User: What is the target, and where does the binder sit?

Model: It is a DUF7344 domain-containing protein from Halostella, possibly just one domain of it. The site is a mostly helical surface with a loop alongside.

User: Here are the sequences.

Target: MSQSTHAAEETGPETLTEDERHRLLSAPQRRFALDALADRTVPLGVEELAAAVAAPPDSGTADGRTVRRTATALHHNHLPAMDDAGVIDYDAEANAIESCNVCPAALLD

Starting binder, a 72-residue miniprotein: DLWDRFERIATRIFRFIRASRPYVTEESVETLGSMLRELREVVEAAGNDEDMLSILNRYVREYEVFKRLAAQ

Backbone model:
């Protein structure tokens, strides 16, 4: 009796072209968002992601105005771009990243 | 605050595009163009803030797509 279960785990990345990868990584805030996603679980709210992206690594927390500006840029530009490329599933109505379809650390390499 | 105004207009544009995408008309193209002119005025008043420009340019690209869809 053989039990071979092939769980369809989406652990491997969707294949991005090198051009698509280069365009995504050209924006510093998209790189920072990917780095923040690597350390977090989904679903993840845009405000929480914005706080992580806006905070300097060694200098403390970002102020509320910087976080809000970052959240605006993520919502209207960067998360839609990452969703268009298939890297994430962004629910713009809920302001939440529902899934990350690519390993962020692997993409940043 | 210019950021508050920018965000409100950008959110209106976002909602309008999502509502219009299933069926784009010449009227929807004209309306989106008007919203973009309003958004551009805020960007200029803010001294062409780099983040505002980036968002504006993304919505200008959506506007070009709307024009193509309406012409079909």
């Amino acid at each position: 009796m053989s039990q071979s279960t092939h769980a369809a785990e989406e652990t491997g990345p969707e294949t991005l072209t090198e051009d698509e990868r280069h365009r995504l990584l050209s924006a510093p805030q998209r790189r920072f968002a990917l780095d923040a996603l690597a350390d977090r679980t989904v679903p993840l709210g845009v405000e929480e992601l914005a706080a992580a992206v806006a905070a300097p690594p060694d200098s403390g927390t970002a102020d509320g105005r910087t976080v809000r500006r970052t959240a605006t840029a993520l919502h209207h530009n960067h998360l839609p771009a990452m969703d268009d490329a298939g890297v994430i599933d962004y629910d713009a109505e809920a302001n939440a990243i529902e899934s990350c379809n690519v390993c962020p650390a692997a993409l940043l390499d | 605050d210019l950021w508050d105004r920018f965000e409100r207009i950008a959110t209106r544009i976002f909602r309008f595009i999502r509502a219009s995408r299933p069926y784009v008309t010449e009227e929807s193209v004209e309306t989106l163009g008007s919203m973009l002119r309003e958004l551009r005025e805020v960007v200029e008043a803010a001294g062409n803030d780099e983040d505002m420009l980036s968002i504006l340019n993304r919505y200008v690209r959506e506007y070009e797509v709307f024009k193509r869809l309406a012409a079909q």

How do they meet?

Model: The binder's first helix lies against target Arg68, Arg69, Thr72 and His76 and reaches the loop residues Ala92 and Glu93. Its third helix meets target Thr72, His76, Pro80 and Asp84. All structures and binding effects here, however plausible, are computed rather than measured.

User: The first candidate has Asp51→Ala and Ile55→Leu, both in the binder's third helix. Asp51 grazes target Gln29, and Ile55 packs against target Thr72 and His76. Is this a predicted improvement or regression?

Model: A large regression, with no reliable pose. Leucine is as hydrophobic as isoleucine but branches differently, so shape may matter here, though losing Asp51 could also be responsible.

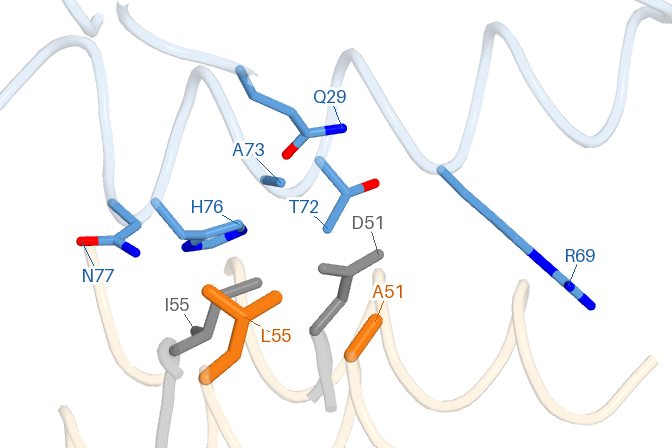
Ile55→Leu and Asp51→Ala near target Gln29, Thr72 and His76, with old side chains gray, new ones orange and target residues blue. Here and below, any dashes link polar atoms that lie close in one sampled model; some don't hold up in repeat predictions, and the text doesn't count them.

User: In the first helix, Asp4 forms a salt bridge with target Arg68, and Phe6 brushes target Thr72. What's the likely effect of Asp4→Met with Phe6→Tyr?

Model: A predicted loss in binding, and the placement becomes uncertain. Methionine cannot pair with arginine's charge, which may explain it, but the tyrosine's effect can't be separated out.

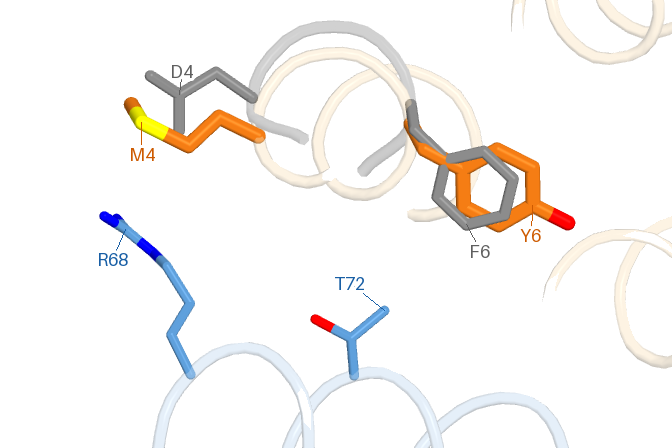
Asp4→Met and Phe6→Tyr beside target Arg68 and Thr72.

User: Binder Asp49, in a loop, pairs with target Arg69, while Ile55 rests on target Thr72 and His76. Is Asp49→Asn with Ile55→Pro favourable?

Model: No, it is predicted to be unfavourable, and no dependable pose emerges. Asparagine removes the charge and proline tends to break helices, so either could do harm.

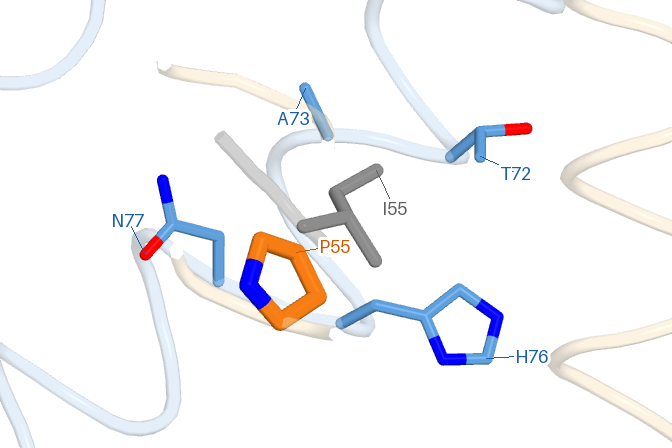
Ile55→Pro near target Thr72, Ala73, His76 and Asn77.

User: Arg18, in the first helix, packs against target Glu93 and forms a salt bridge with it. Would Arg18→Val be expected to raise or lower binding?

Model: Raise it, most likely, making this the best design so far. Val18 only skims Glu93, but binder Phe14 now packs against that residue. The salt bridge seems dispensable, and a shorter side chain may let the ring settle against the target's loop.

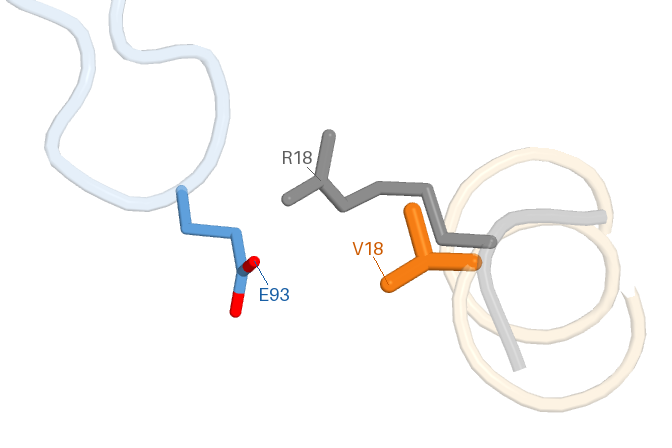
Arg18→Val beside target Glu93.

User: With Val18 kept, evaluate Asp51→Glu with Arg58→Asp. Asp51 lightly touches target Gln29. Arg58, in the third helix, lies against target Asn77 and Pro80 and pairs with Asp84.

Model: A much worse binder by prediction, with no settled pose. Putting a negative charge opposite target Asp84 plausibly turns attraction into repulsion, although Glu51 may contribute.

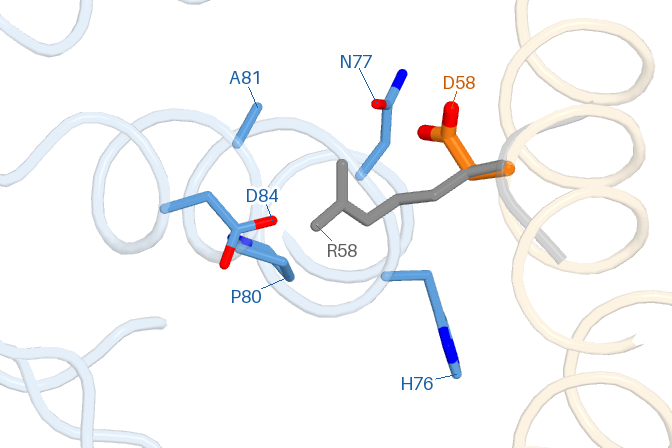
Arg58→Asp near target Asn77, Pro80 and Asp84.

User: In the first helix, Ala10 sits against target His76, and Phe14 against target His75, Ala92 and Glu93. Is Ala10→Ser with Phe14→Leu an improvement or a regression?

Model: A large predicted regression. Ser10 still meets His76, but Leu14 keeps only His75. Binder Glu7 gains a hydrogen bond to target Thr72, while binder Glu62 comes close to the like charge of target Asp84. Lost packing on the loop is a plausible cause.

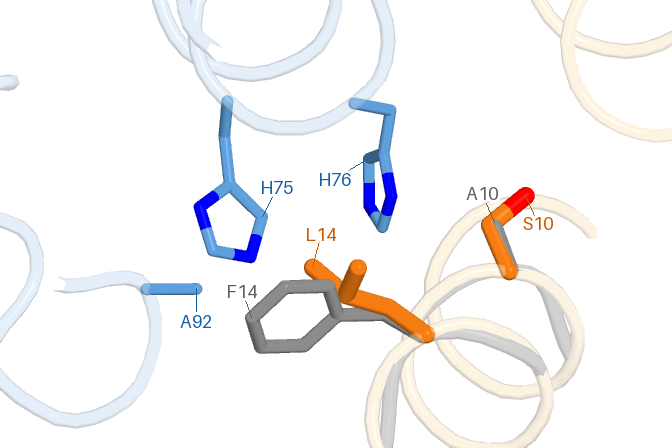
Phe14→Leu and Ala10→Ser near target His75, His76 and Ala92, with the old binder laid onto the new pose.

User: What's the likely effect of Ile55→Asp alone, replacing the side chain that covers target Thr72 and His76?

Model: A large loss in binding is expected, and the binder can't be placed with confidence. Aspartate gives up hydrophobic contact and would be costly to shield from water, so this spot appears to need a nonpolar group.

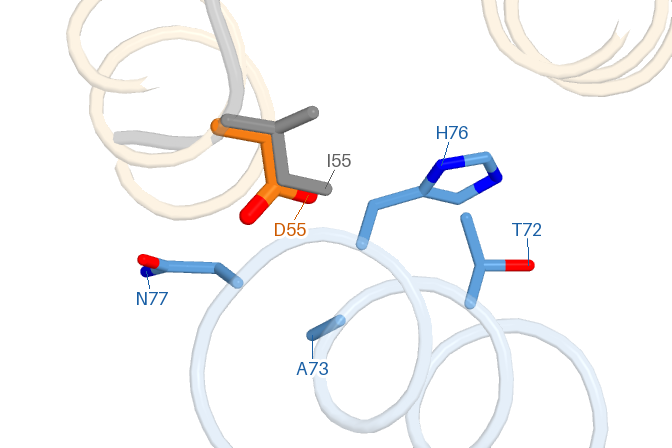
Ile55→Asp near target Thr72 and His76, with the variant laid onto the earlier design's pose.

User: Is Ala10→Phe favourable, where the alanine's methyl group meets target His76?

Model: No, the prediction is strongly unfavourable, with no trustworthy pose. If a methyl group already reaches the histidine, there is probably no room for a ring.

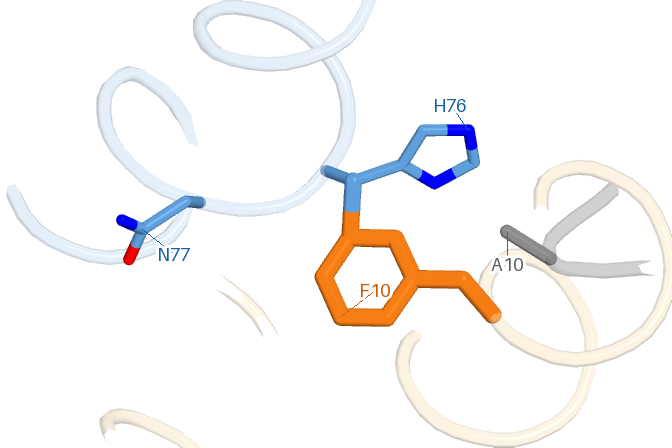
Ala10→Phe near target His76 and Asn77.

User: Phe14 contacts target His75, Ala92 and Glu93, and Ile55 contacts target Thr72 and His76. Would Phe14→Tyr with Ile55→Met be predicted to raise or lower binding?

Model: Lower it, most likely. Met55 keeps both contacts and adds target Ala73, whereas Tyr14 retains only Ala92. That hints that the hydroxyl displaces the ring, though neither mutation is tested alone.

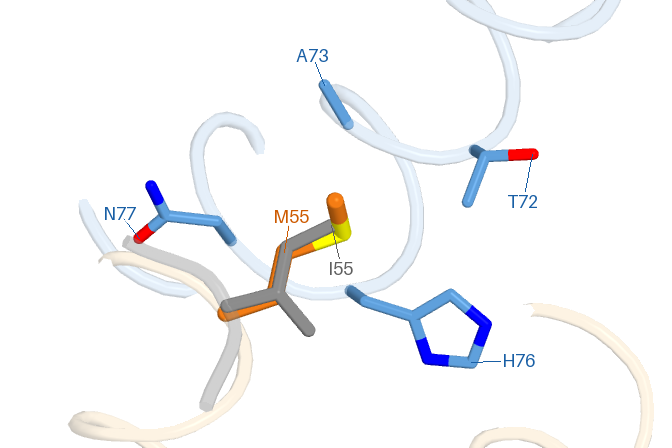
Ile55→Met near target Thr72, Ala73 and His76.

User: Evaluate Phe14→Arg with Arg58→His. These replace the ring lying on target His75, Ala92 and Glu93, and the arginine spanning target Asn77, Pro80 and Asp84.

Model: A far worse binder, as modelled. Arg14 only grazes target His76 and Pro80. His58 touches Asn77 and hydrogen-bonds to the backbone of His76, but the Asp84 salt bridge is gone. Binder Glu7 gains a hydrogen bond to target Thr72. The new polar contacts apparently can't replace the lost packing and charge pair.

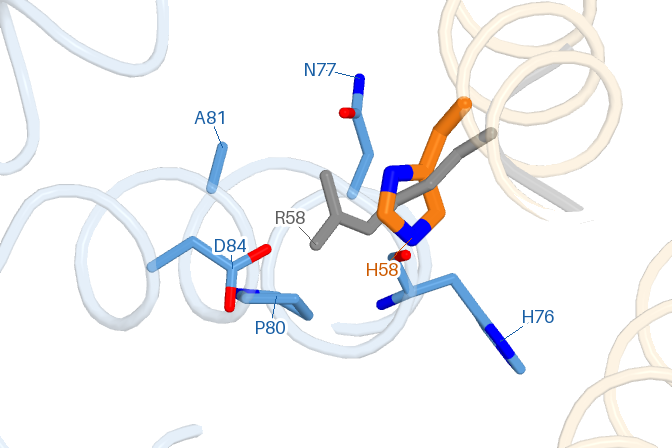
Arg58→His near target His76, Asn77, Pro80 and Asp84.

User: Asp1, at the binder's tip, has no lasting target contact, and Thr11, in the first helix, just brushes target His76. Is Asp1→Ser with Thr11→Leu an improvement or a regression?

Model: A predicted improvement, and both mutations join the best design so far. Ser1 stays free and Leu11 still only brushes His76, but binder Glu7 regains its starting salt bridge to target Arg68 and hydrogen-bonds to Thr72. Leucine suits a helix better than threonine and may steady this one, though the credit can't be divided.

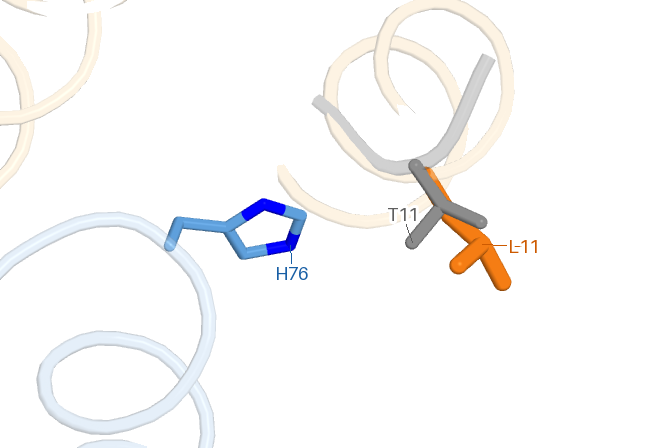
Thr11→Leu beside target His76.

User: Glu7 now packs against target Arg68 and Thr72, with that salt bridge and hydrogen bond. Ser54, in the third helix, grazes target Asn77. What's the likely effect of Glu7→Asp with Ser54→Gly?

Model: A predicted gain in binding, so both are carried forward. Asp7 keeps only the Thr72 hydrogen bond, Gly54 still grazes Asn77, and binder Asp51 now packs against target Ala73. Glycine might let the third helix sit closer, but the contacts don't clearly explain the gain.

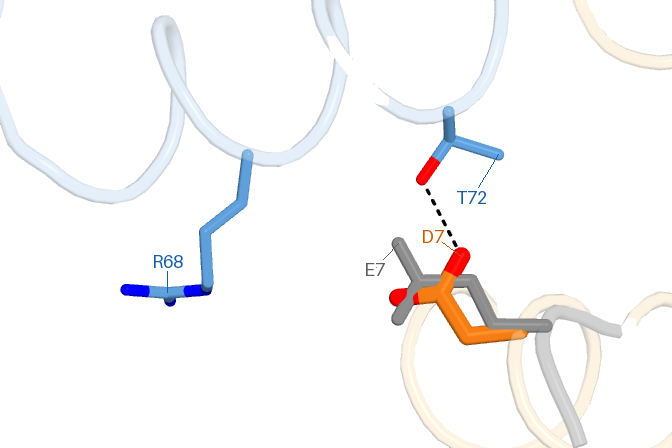
Glu7→Asp near target Arg68 and Thr72.

User: Asp51 now rests on target Ala73. Tyr59, also in the third helix, packs against target His76 and hydrogen-bonds to it. Is Asp51→Glu with Tyr59→Ala favourable?

Model: No, it is expected to be very unfavourable, and there is no credible pose. Alanine can supply neither the ring nor the hydrogen bond, and the longer glutamate might also crowd Ala73.

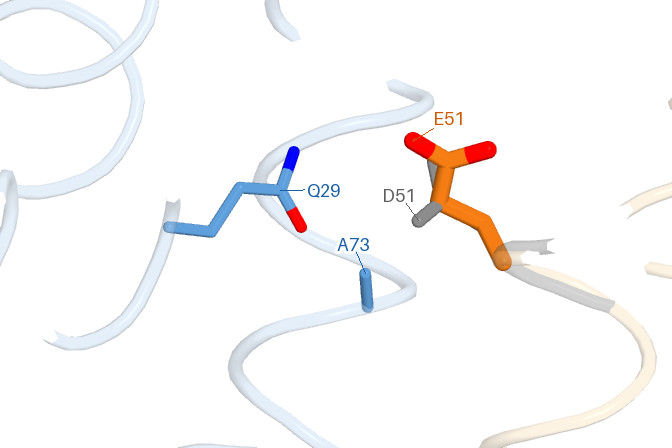
Asp51→Glu near target Gln29 and Ala73, with the variant laid onto the earlier design's pose.

User: Would Phe14→Met with Tyr59→Thr be expected to raise or lower binding? One ring meets target His75, Ala92 and Glu93, and the other meets target His76.

Model: Lower it sharply, most likely, with the placement left unresolved. Methionine lacks a flat face, and threonine's hydroxyl probably can't reach as far as tyrosine's. Either could account for the drop.

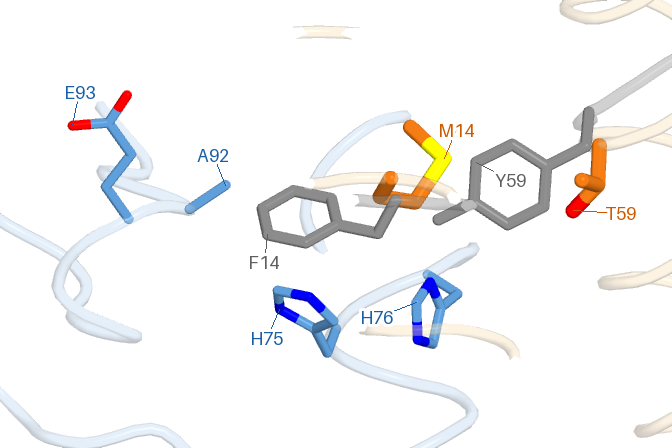
Phe14→Met and Tyr59→Thr near target His75, His76, Ala92 and Glu93.

User: Evaluate Phe14→Leu by itself, again replacing the ring against target His75, Ala92 and Glu93.

Model: A much worse predicted binder. Leu14 packs against target His75 and His76 but loses both loop residues. This mutation is enough to do large harm without Ser10, suggesting that the position needs phenylalanine's reach and shape as well as its hydrophobicity.

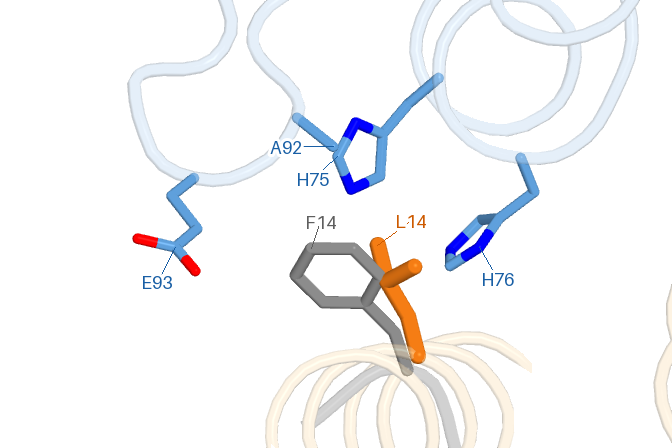
Phe14→Leu near target His75, His76, Ala92 and Glu93.

User: Ala10 touches target His76, and Arg58 touches target Asn77 and Pro80 while pairing with Asp84. Is Ala10→Leu with Arg58→Gln an improvement or a regression?

Model: A large regression is predicted, without a convincing pose. Leucine may crowd His76, as phenylalanine seems to at that position, and neutral glutamine can't form the salt bridge.

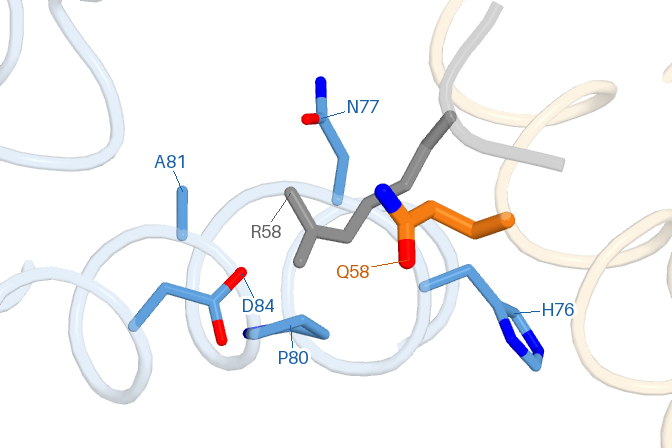
Arg58→Gln near target Asn77, Pro80 and Asp84.

User: What's the likely effect of Arg58→Leu with Tyr59→Ile? These neighbours cover target His76, Asn77, Pro80 and Asp84 between them.

Model: A steep loss in modelled binding, with no clear placement. Both replacements are pure hydrocarbon, so neither the Asp84 salt bridge nor the His76 hydrogen bond is possible. Nonpolar bulk seems a poor substitute.

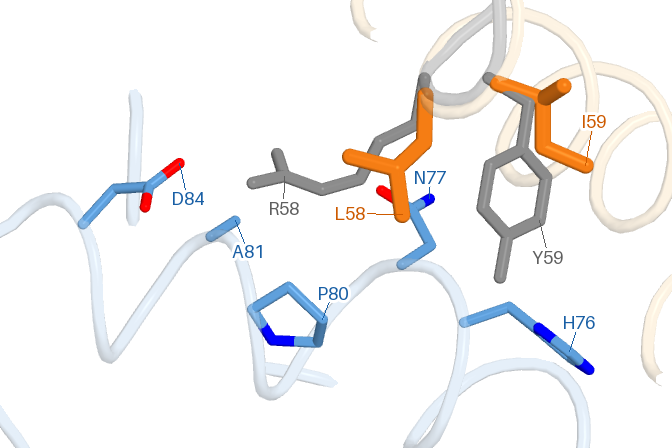
Arg58→Leu and Tyr59→Ile near target His76, Pro80 and Asp84, with the variant laid onto the earlier design's pose.

User: Is Tyr59→Ile favourable on its own, changing only the residue that packs against and hydrogen-bonds to target His76?

Model: No, it is computed to be highly unfavourable, and the pose is again uncertain. Tyr59 thus appears important in its own right, though whether through its ring, its hydroxyl or both remains open.

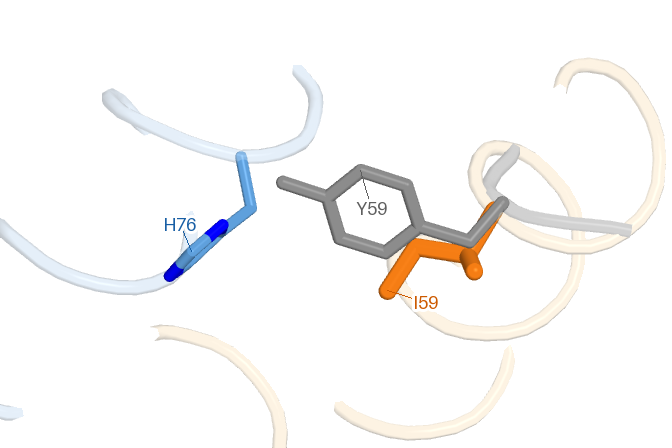
Tyr59→Ile beside target His76, with the variant laid onto the earlier design's pose.

User: Asp7 hydrogen-bonds to target Thr72, and Phe66, in the third helix, has no regular target contact. Would Asp7→Glu with Phe66→Trp be predicted to raise or lower binding?

Model: Raise it, most likely, and both mutations are kept. Glu7 retains the hydrogen bond, packs against Thr72 and restores the salt bridge with target Arg68, while Trp66 makes no steady contact. Glutamate's reach may help, but the opposite swap was also part of a gain, so the accompanying mutations could matter in both cases.

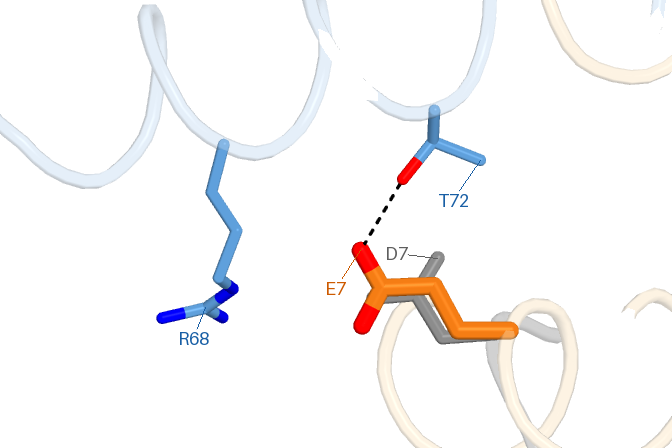
Asp7→Glu near target Arg68 and Thr72.

User: Which design is best overall?

Model: That last candidate, which has a confidently modelled interface and is predicted to bind far better than the start. It carries Asp1→Ser, Thr11→Leu, Arg18→Val, Ser54→Gly and Phe66→Trp, with position 7 back at glutamate.

Its sequence is: SLWDRFERIALRIFRFIVASRPYVTEESVETLGSMLRELREVVEAAGNDEDMLGILNRYVREYEVWKRLAAQ

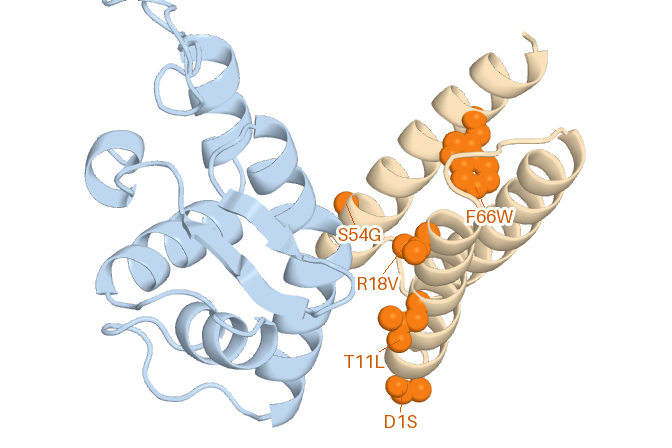
The whole final complex, with the target pale blue, the binder pale orange and side chains that differ from the start as orange spheres.

User: What does this target want from a binder?

Model: The predictions favour a close fit around target His76, made by a small residue at binder position 10, a hydrophobic isoleucine at 55 and a hydrogen-bonding tyrosine at 59. They also favour phenylalanine at 14, spanning target His75, Ala92 and Glu93. Single mutations support all four positions. At 18, valine is preferred to arginine despite the lost salt bridge.

Around that core, the favoured design matches charges: binder Asp4 and Glu7 pair with target Arg68, and binder Arg58 with target Asp84. Every candidate replacing Arg58 fares far worse, though always with a second mutation, and position 7 accepts either acid. Binder Trp3, never varied, packs against target Arg69 and Thr72, and binder Asp51 rests on target Ala73.

The predictions argue against bulk at 10, an acid at 55, and giving up the rings at 14 and 59. The predicted gains come from changes at the edges of the interface or away from it, with that core left intact.